# Side-Chain Changes in a Nanobody Against a Plasmid Stabilization Protein

The target was a plasmid stabilization system protein from Planctomycetota, possibly a single domain of it.

Target sequence: MNYQVRVLAKARRDLESILRYIALKSPAGAARLLGRFQAEMKRLEREPYASAVAPEADEVGEEVRHALFRTRAGRTYRAIFVIVGEEVRILRVRGSGQPPVRDWELKE

Starting nanobody, numbered sequentially like the target: QVQLVESGGGLVQPGGSLRLSCAASGFTGLIFYMGWYRQAPGKQRELVARFVLSDSTDYADSVKGRFTISGDNAKNTVYLQMNSLKPEDTAVYYCNAMDAFNDNGRIGPDYWGQGTQVTVSS

Modelled complex:
């Protein structure tokens, strides 16, 4: 029941960009969003299959899932991941409403 | 390995000033925030002031206008200038930093210094 969650390099950069944007106007808001992301990663350690299959799965041909997290203001973000054995690998992080991540953006 | 070293605490009269410093070493990832928390006897540890992503500052309401955080967490040293000190500011002050992404897919833990005592008494 215990998965190891790994946040891969592209996902780290995605999240950093999002947090920097928010922090320009609300340092506390950026800190809250990071806390929500942390809580969701802890949930994925236990229940990664509770997250839905992501729209990206069709193009990639793999079971790509997404975990949703958001601030109190209601803005939603998606951590896009795959499950490989006992690992949950976070590939990308996107704002809700952005176009699906292309298969070449999920590699590396 | 991450190390945080505080200095500058002490005993001061109400209305006085102190300057705390924190030197950090060993960070290898993105430092999400770096700054200061404090804990008074019998109370929970609370945020005082911090840089968030080196571009932004976040202050507790109780210290705004009196305390100023300076330095640059990218240069691994931050300072807290504390002016107009009140007895209510008496606490152990902890340097705190968070590496947003360390190893093994976990968001990094918070790192804490040993703390430096600030006592404001008449």
């Amino acid at each position: 029941m215990n998965y190891q969650v790994r946040v891969l390099a592209k996902a780290r950069r995605d999240l950093e960009s999002i947090l920097r944007y928010i922090a320009l106007k609300s340092p506390a808001g950026a800190a809250r969003l990071l806390g929500r992301f942390q809580a969701e990663m802890k949930r994925l350690e236990r229940e990664p299959y509770a997250s839905a299959v992501a729209p990206e799965a069709d193009e990639v041909g793999e079971e790509v899932r997404h975990a949703l997290f958001r601030t109190r203001a209601g803005r939603t973000y998606r951590a896009i991941f795959v499950i490989v054995g006992e690992e949950v690998r976070i590939l990308r992080v996107r704002g809700s409403g952005q176009p699906p991540v292309r298969d070449w953006e999920l590699k590396e | 390995q991450v190390q945080l070293v505080e200095s500058g605490g002490g005993l001061v009269q109400p209305g006085g000033s102190l300057r705390l410093s924190c030197a950090a070493s060993g960070f290898t990832g993105l430092i999400f925030y770096m700054g200061w928390y404090r804990q008074a006897p019998g109370k929970q540890r609370e945020l005082v002031a911090r840089f968030v992503l080196s571009d932004s500052t976040d202050y507790a309401d109780s210290v705004k206008g009196r305390f100023t955080i300076s330095g640059d967490n990218a240069k691994n040293t931050v300072y807290l200038q504390m002016n107009s000190l009140k007895p209510e500011d008496t606490a152990v002050y902890y340097c705190n930093a968070m590496d947003a992404f360390n190893d093994n897919g976990r968001i990094g833990p918070d790192y804490w210094g040993q703390g430096t005592q600030v006592t404001v008494s008449s």

Every structure here was computed, and every binding outcome was inferred from those models without measurement.

## The CDR loops along the helices and adjoining strand

The first variant combined L30P in CDR1 with G105T in CDR3. Leu30 had rested against target Glu16, while Gly105 grazed the target strand from Val5 to Val7. The predicted binding outlook was neutral, and the starting design remained the current lead. The variant could not be placed reliably on the target, so its contacts offered no explanation.

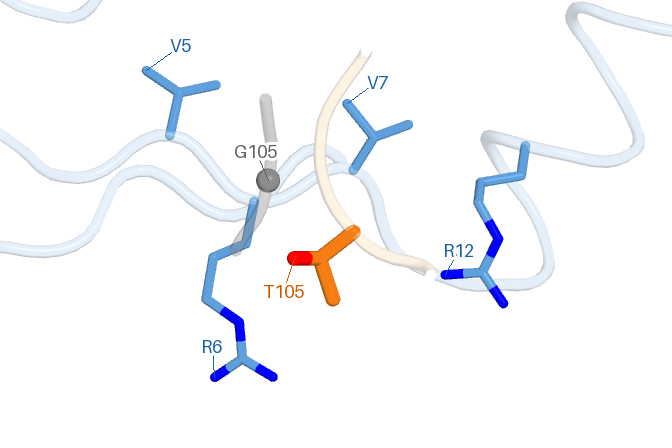
G105T beside target Val5, Arg6, Val7 and Arg12, with the old side chain in gray, the new one in orange and target residues in blue. The close-ups each come from a single predicted structure, whose polar contacts are dashed; some don't hold up in repeat predictions, and the text doesn't count them.

L30R, S56R and R106F came next. Besides Leu30 at target Glu16, they replaced CDR2's Ser56, which hydrogen-bonded to the target's Ala23 backbone and touched Pro27, and CDR3's Arg106, which formed a salt bridge with target Glu45. The computed outcome for engagement was essentially no change, and none was kept. Arg30 paired with Glu16 but approached the like-charged target Arg20, which lost its salt bridge to binder Asp55. Arg56 lay along target Ala23, Leu24 and Pro27, and Phe106 along Gln4 to Arg6. Gains and losses may have cancelled.

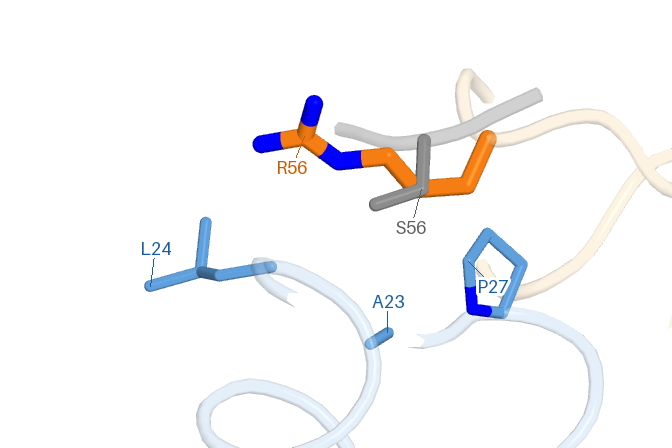
S56R beside target Ala23, Leu24 and Pro27.

F101Q and I107N altered CDR3, where Phe101 had contacted target Val7, Arg12 and Leu15, and Ile107 had met target Phe37 and Gln38. The pair gave a worse predicted binder and was discarded. No dependable pose emerged, but polar amides would plausibly cover this largely nonpolar surface less well.

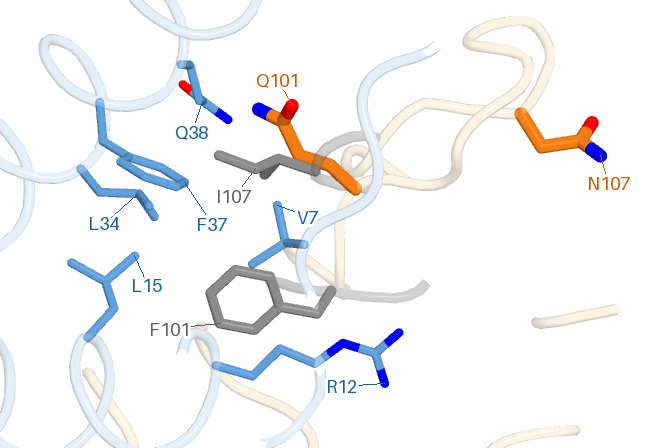
F101Q and I107N, laid onto the earlier design's pose, with target Val7, Arg12, Leu15, Leu34, Phe37 and Gln38.

N104T replaced a CDR3 asparagine that only brushed target Arg6. With it applied, predicted binding was maintained, and the current lead stood. The pose was uncertain, although a neutral result fitted so marginal a contact.

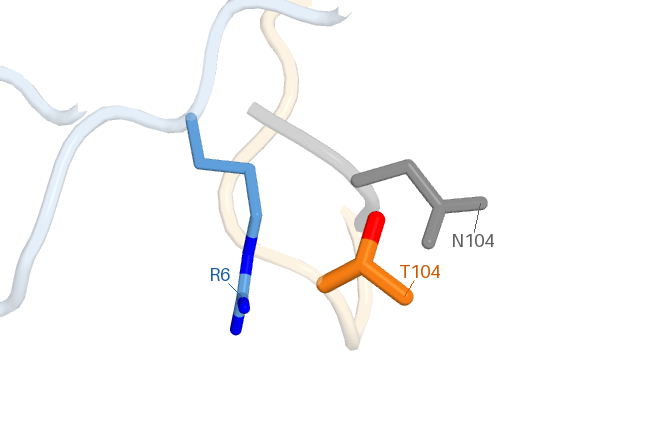
N104T beside target Arg6.

S54Q lengthened a CDR2 residue at the fringe of target Arg20. Its modelled outlook was also neutral, and it was not retained. Gln54 found no stable partner, and a new contact between binder Arg106 and target Gln4 brought no evident benefit.

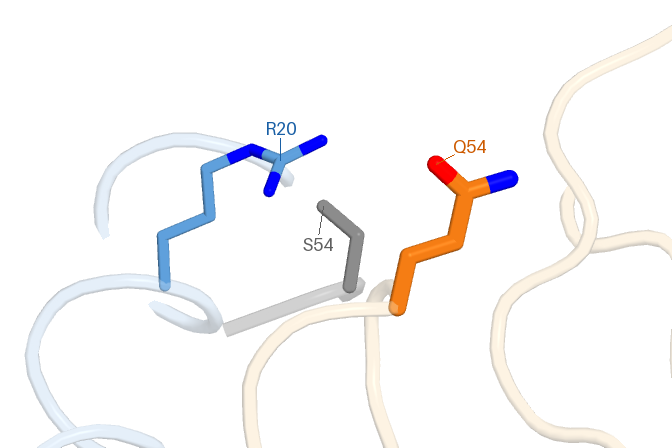
S54Q beside target Arg20.

## The helical surface around Leu19 and Ala23

A100M changed a CDR3 alanine that had no consistent contact with the target. The predicted outcome for engagement was an improvement, and the variant became the current lead. Met100 reached target Leu15, Leu19 and Leu34. Because the edit stood alone, the gain could be assigned to it: the long, flexible side chain probably covered a hydrophobic patch that alanine was too short to reach.

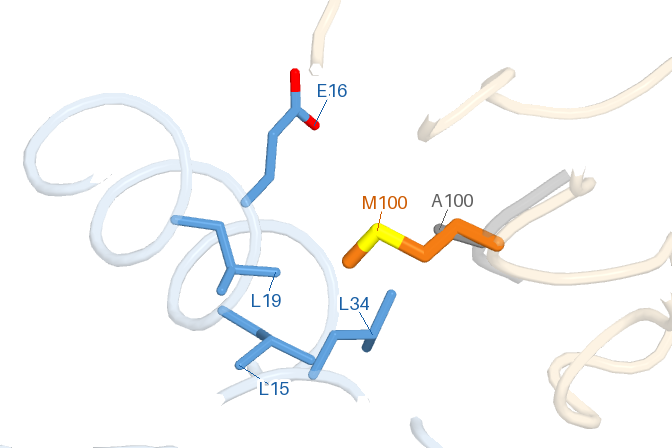
A100M with target Leu15, Glu16, Leu19 and Leu34.

F32N, S56E and T57S followed. In CDR1, Phe32 had sat against target Leu19, Ala30, Ala31 and Leu34; Ser56 had bonded to target Ala23, and Thr57 had skimmed Pro27. The result was a far worse predicted binder, which was rejected. Without a trustworthy pose, the cause remained open. Removing the aromatic ring was a likely contributor, though a negative charge at position 56 may also have mattered.

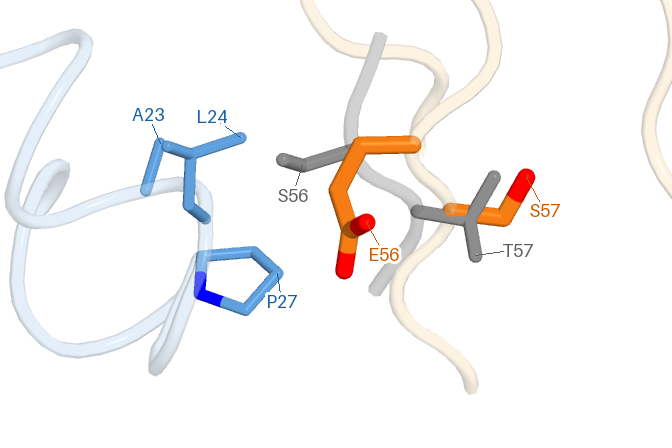
S56E and T57S, laid onto the earlier design's pose, with target Ala23, Leu24 and Pro27.

L53M and S56I both lay in CDR2. Leu53 had contacted target Leu19 and Arg20, its backbone hydrogen-bonding to the latter, and Ser56 still held its bond to target Ala23. With both applied, predicted binding was enhanced, and this became the current lead. Met53 extended to target Glu16, while Ile56 gave up the serine's hydrogen bond to lie against Ala23 and Leu24. Broader nonpolar coverage of the helix probably helped, but the two contributions could not be separated.

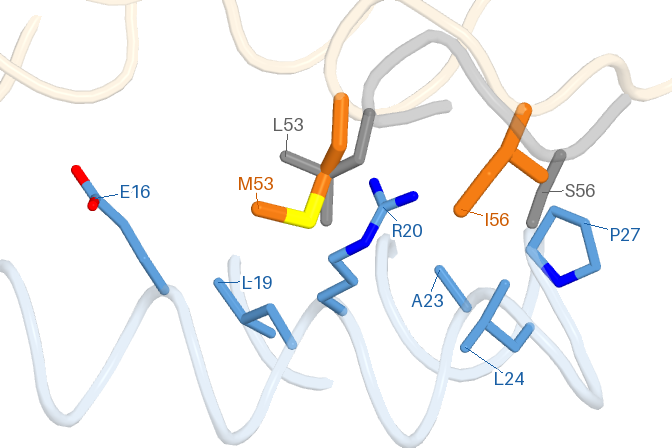
S56I and L53M with target Glu16, Leu19, Arg20, Ala23, Leu24 and Pro27.

M53L and M100P replaced Met53, which spanned target Glu16, Leu19 and Arg20, and Met100, which touched Leu15, Glu16, Leu19 and Leu34. The computed outlook was negative, so both methionines stayed. Leu53 resumed its earlier contacts, whereas Pro100 reached only target Leu34, from which binder Met98 withdrew. Proline's short, rigid ring probably left much of the leucine patch uncovered, although the reversal at 53 may have shared the cost.

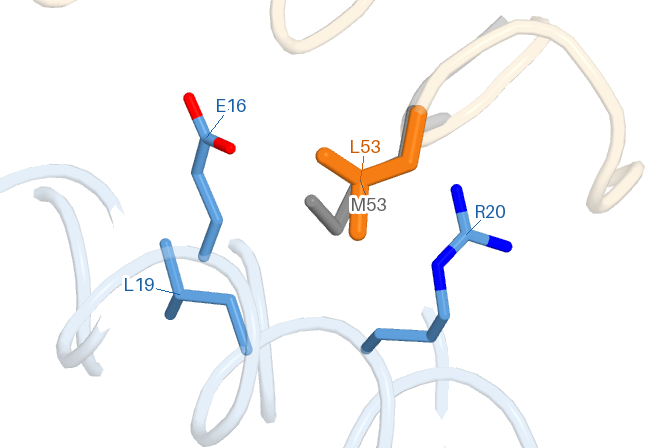
M53L with target Glu16, Leu19 and Arg20.

## The Gln38 region and the flanking loops

I107L and P109K returned to CDR3, where Ile107 lay against target Phe37 and Gln38 and Pro109 had no lasting partner. The predicted outcome for engagement was an improvement, and both entered the current lead. Leu107 contacted target Gln38 and Met41, while Lys109 made no persistent contact. Leucine branches farther from the backbone and may have fitted better, but removing the proline or adding a charge could have helped indirectly.

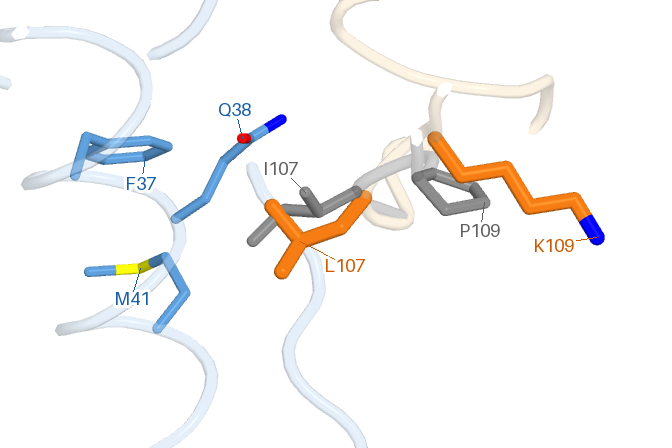
I107L and P109K with target Phe37, Gln38 and Met41.

The next variant carried D55Q, T57W and G105F. Asp55 had formed the salt bridge with target Arg20, Thr57 had grazed Pro27, and Gly105 now shared a backbone hydrogen bond with Val7. This was a worse predicted binder, and it was set aside. Gln55 moved against target Ala23, Leu24 and Pro27, Trp57 met Pro27 and Ala28, and Phe105 lay on Arg6 and Val7. The salt bridge and the strand bond disappeared, as did binder Met53's backbone bond to Arg20. The added bulk apparently failed to repay those polar interactions.

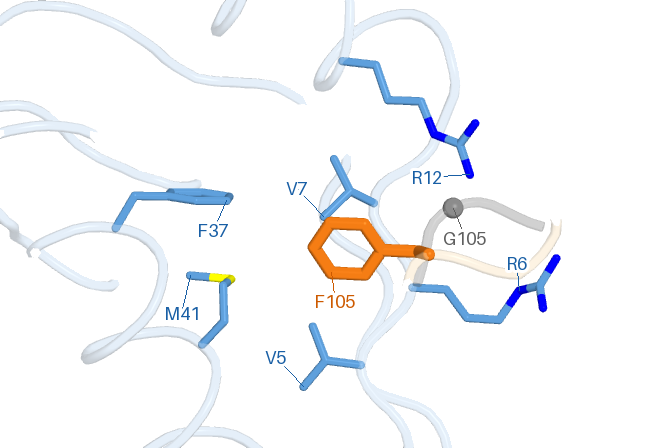
G105F with target Val5, Arg6, Val7, Arg12, Phe37 and Met41.

L30S, I56L and D99S involved all three loops. Leu30 had touched target Glu16, Ile56 had covered Ala23, Leu24 and Pro27, and Asp99 had lacked a steady contact. With these applied, modelled binding was enhanced, making this the current lead. Ser30 only skimmed target Glu16, which binder Met53 also left; Leu56 kept Ala23 and Leu24; and Ser99 brushed Gln38. The contacts did not explain the gain, although removing an aspartate with no target partner may have contributed.

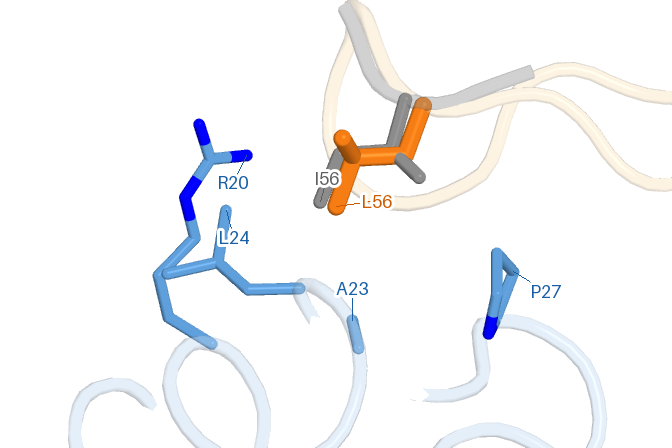
I56L with target Arg20, Ala23, Leu24 and Pro27.

M53L, S99P and N104R were then combined. Met53 had engaged target Leu19 and Arg20, Ser99 had brushed Gln38, and Asn104 had been near Arg6 and Arg12. The predicted outlook was negative, and the current lead was unchanged. Leu53 touched only Arg20, Pro99 lost contact, and Arg104 stayed marginal beside the like-charged Arg6. Binder Asp55 also lost its salt bridge, and target Phe37 passed from binder Phe101 to Leu107. A looser hold around Arg20 was one plausible cause.

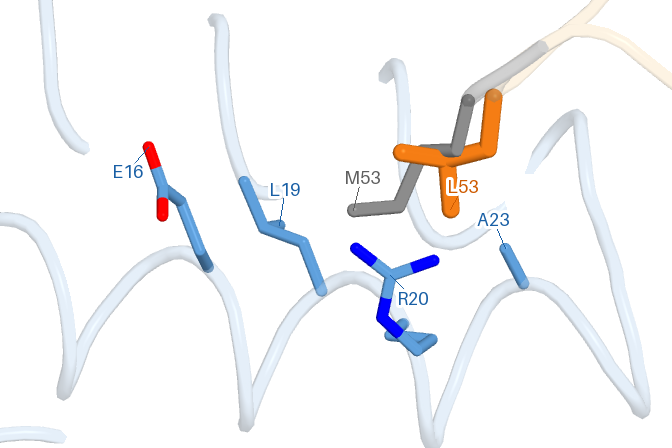
M53L with target Glu16, Leu19, Arg20 and Ala23.

L56I and M98V replaced Leu56, which sat on target Ala23 and Leu24, and CDR3's Met98, by now only lightly touching Leu34 and Gln38. The computed outcome for engagement was a loss, and neither was adopted. Both new residues kept the same partners, but binder Val52 left target Pro27 while Met53 regained Glu16. Branching close to the backbone may have shifted the loops, although isoleucine at 56 had served in earlier leads.

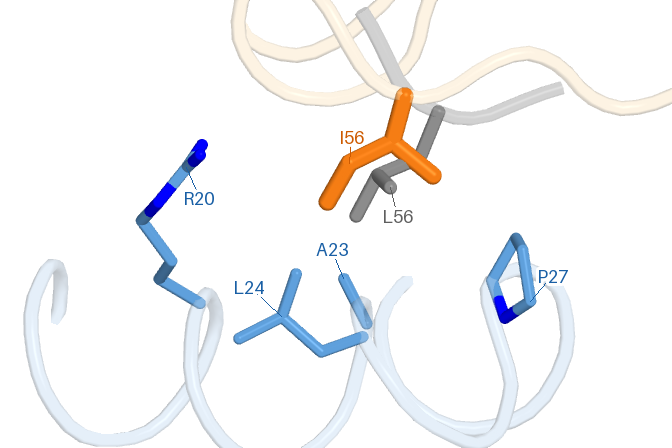
L56I with target Arg20, Ala23, Leu24 and Pro27.

## Contacts at Ala31, Pro27 and the strand

Y33N and F101T exchanged aromatic residues: CDR1's Tyr33, which lay against target Ala31, and Phe101, which spanned Val7, Arg12, Leu15 and Phe37. They produced a far worse predicted binder and were dropped. Asn33 made no stable contact, and Thr101 retained Val7 and Arg12 but lost Leu15 and Phe37. Small polar side chains probably could not replace the buried surface of the rings.

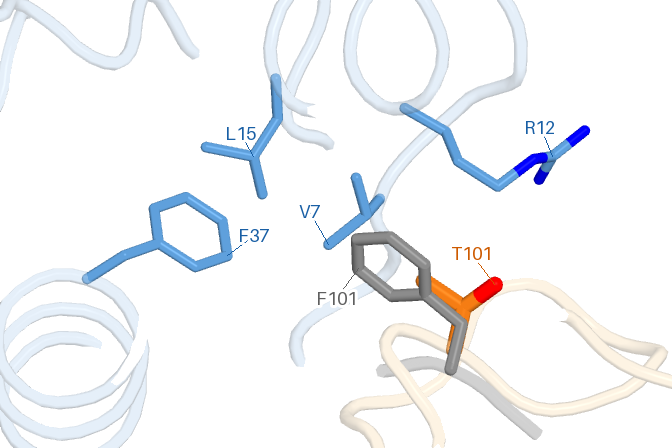
F101T with target Val7, Arg12, Leu15 and Phe37.

D58N and G108A altered CDR2's Asp58, which rested on target Pro27 and Ala28, and CDR3's Gly108, which grazed Gln38. With them applied, predicted binding was greatly reduced, and the current lead stood. Asn58 touched the same residues only faintly, Ala108 remained peripheral, and binder Tyr33 lost target Ala31. These shifts only partly explained so large a decline; the aspartate's charge or the glycine's flexibility may have supported the binding geometry.

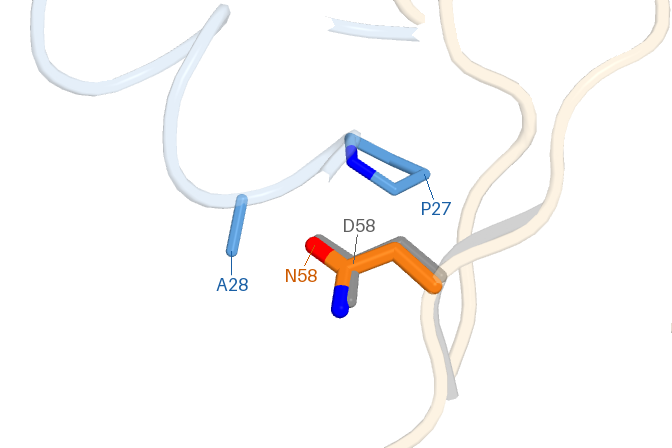
D58N with target Pro27 and Ala28.

V52A and N104D changed CDR2's Val52, in contact with target Pro27, and Asn104, at the edge of Arg6 and Arg12. The modelled outlook was strongly negative, and the pair was rejected. Asp104 gained a hydrogen bond from its backbone to Arg6, but Ala52 scarcely reached Pro27. Binder Tyr33 lost target Ala31, and Met53 shifted from Leu19 toward Glu16. Shortening the valine may have unseated this side of the interface, though neither edit was tested alone.

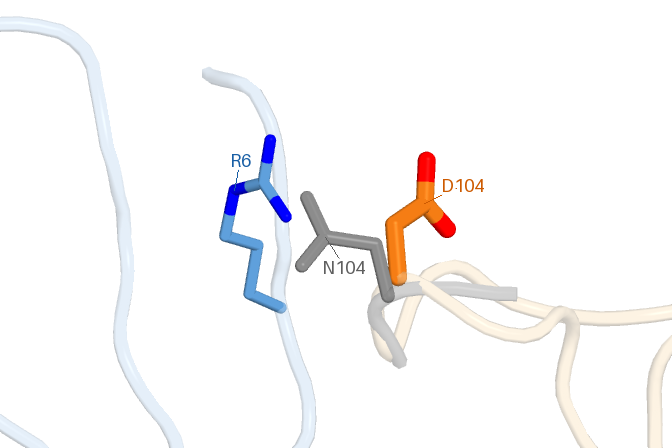
N104D beside target Arg6.

## The interface as a whole

The best design was the variant that introduced L30S, I56L and D99S. Relative to the start it carried L30S, L53M, S56L, D99S, A100M, I107L and P109K. It was predicted to bind far better, with a confidently modelled interface.

Final sequence: QVQLVESGGGLVQPGGSLRLSCAASGFTGSIFYMGWYRQAPGKQRELVARFVMSDLTDYADSVKGRFTISGDNAKNTVYLQMNSLKPEDTAVYYCNAMSMFNDNGRLGKDYWGQGTQVTVSS

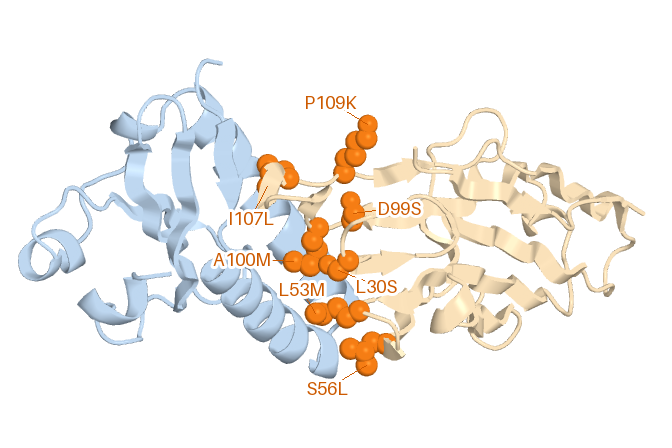
The final complex, with the target in pale blue, the binder in pale orange and side chains that differ from the start as orange spheres.

The predictions favored broad hydrophobic coverage of the target's helices. The clearest evidence was for methionine at binder position 100, reaching target Leu15, Leu19 and Leu34. The remaining preferences rested on combined edits or on modelled contacts. They pointed to aromatic rings at 32, 33 and 101, over target Leu19, Ala31, Leu34 and Phe37, and to aliphatic side chains elsewhere: Val52 at Pro27, Met53 at Leu19 and Arg20, Leu56 at Ala23 and Leu24, and Leu107 at Met41.

Around this core, the favored design kept binder Asp55 paired with target Arg20, Asp58 beside Pro27 and Ala28, and Gly105 bonded to the Val7 backbone. Binder Arg106 hydrogen-bonded to target Gln4 and paired with Glu87, although an early variant tolerated its replacement.

The predictions disfavored variants that put small or polar residues in place of the aromatics, shortened Val52, neutralized Asp55 or Asp58, or introduced proline at 99 or 100. Added bulk was also disfavored where it came at the expense of the salt bridge and backbone bonds.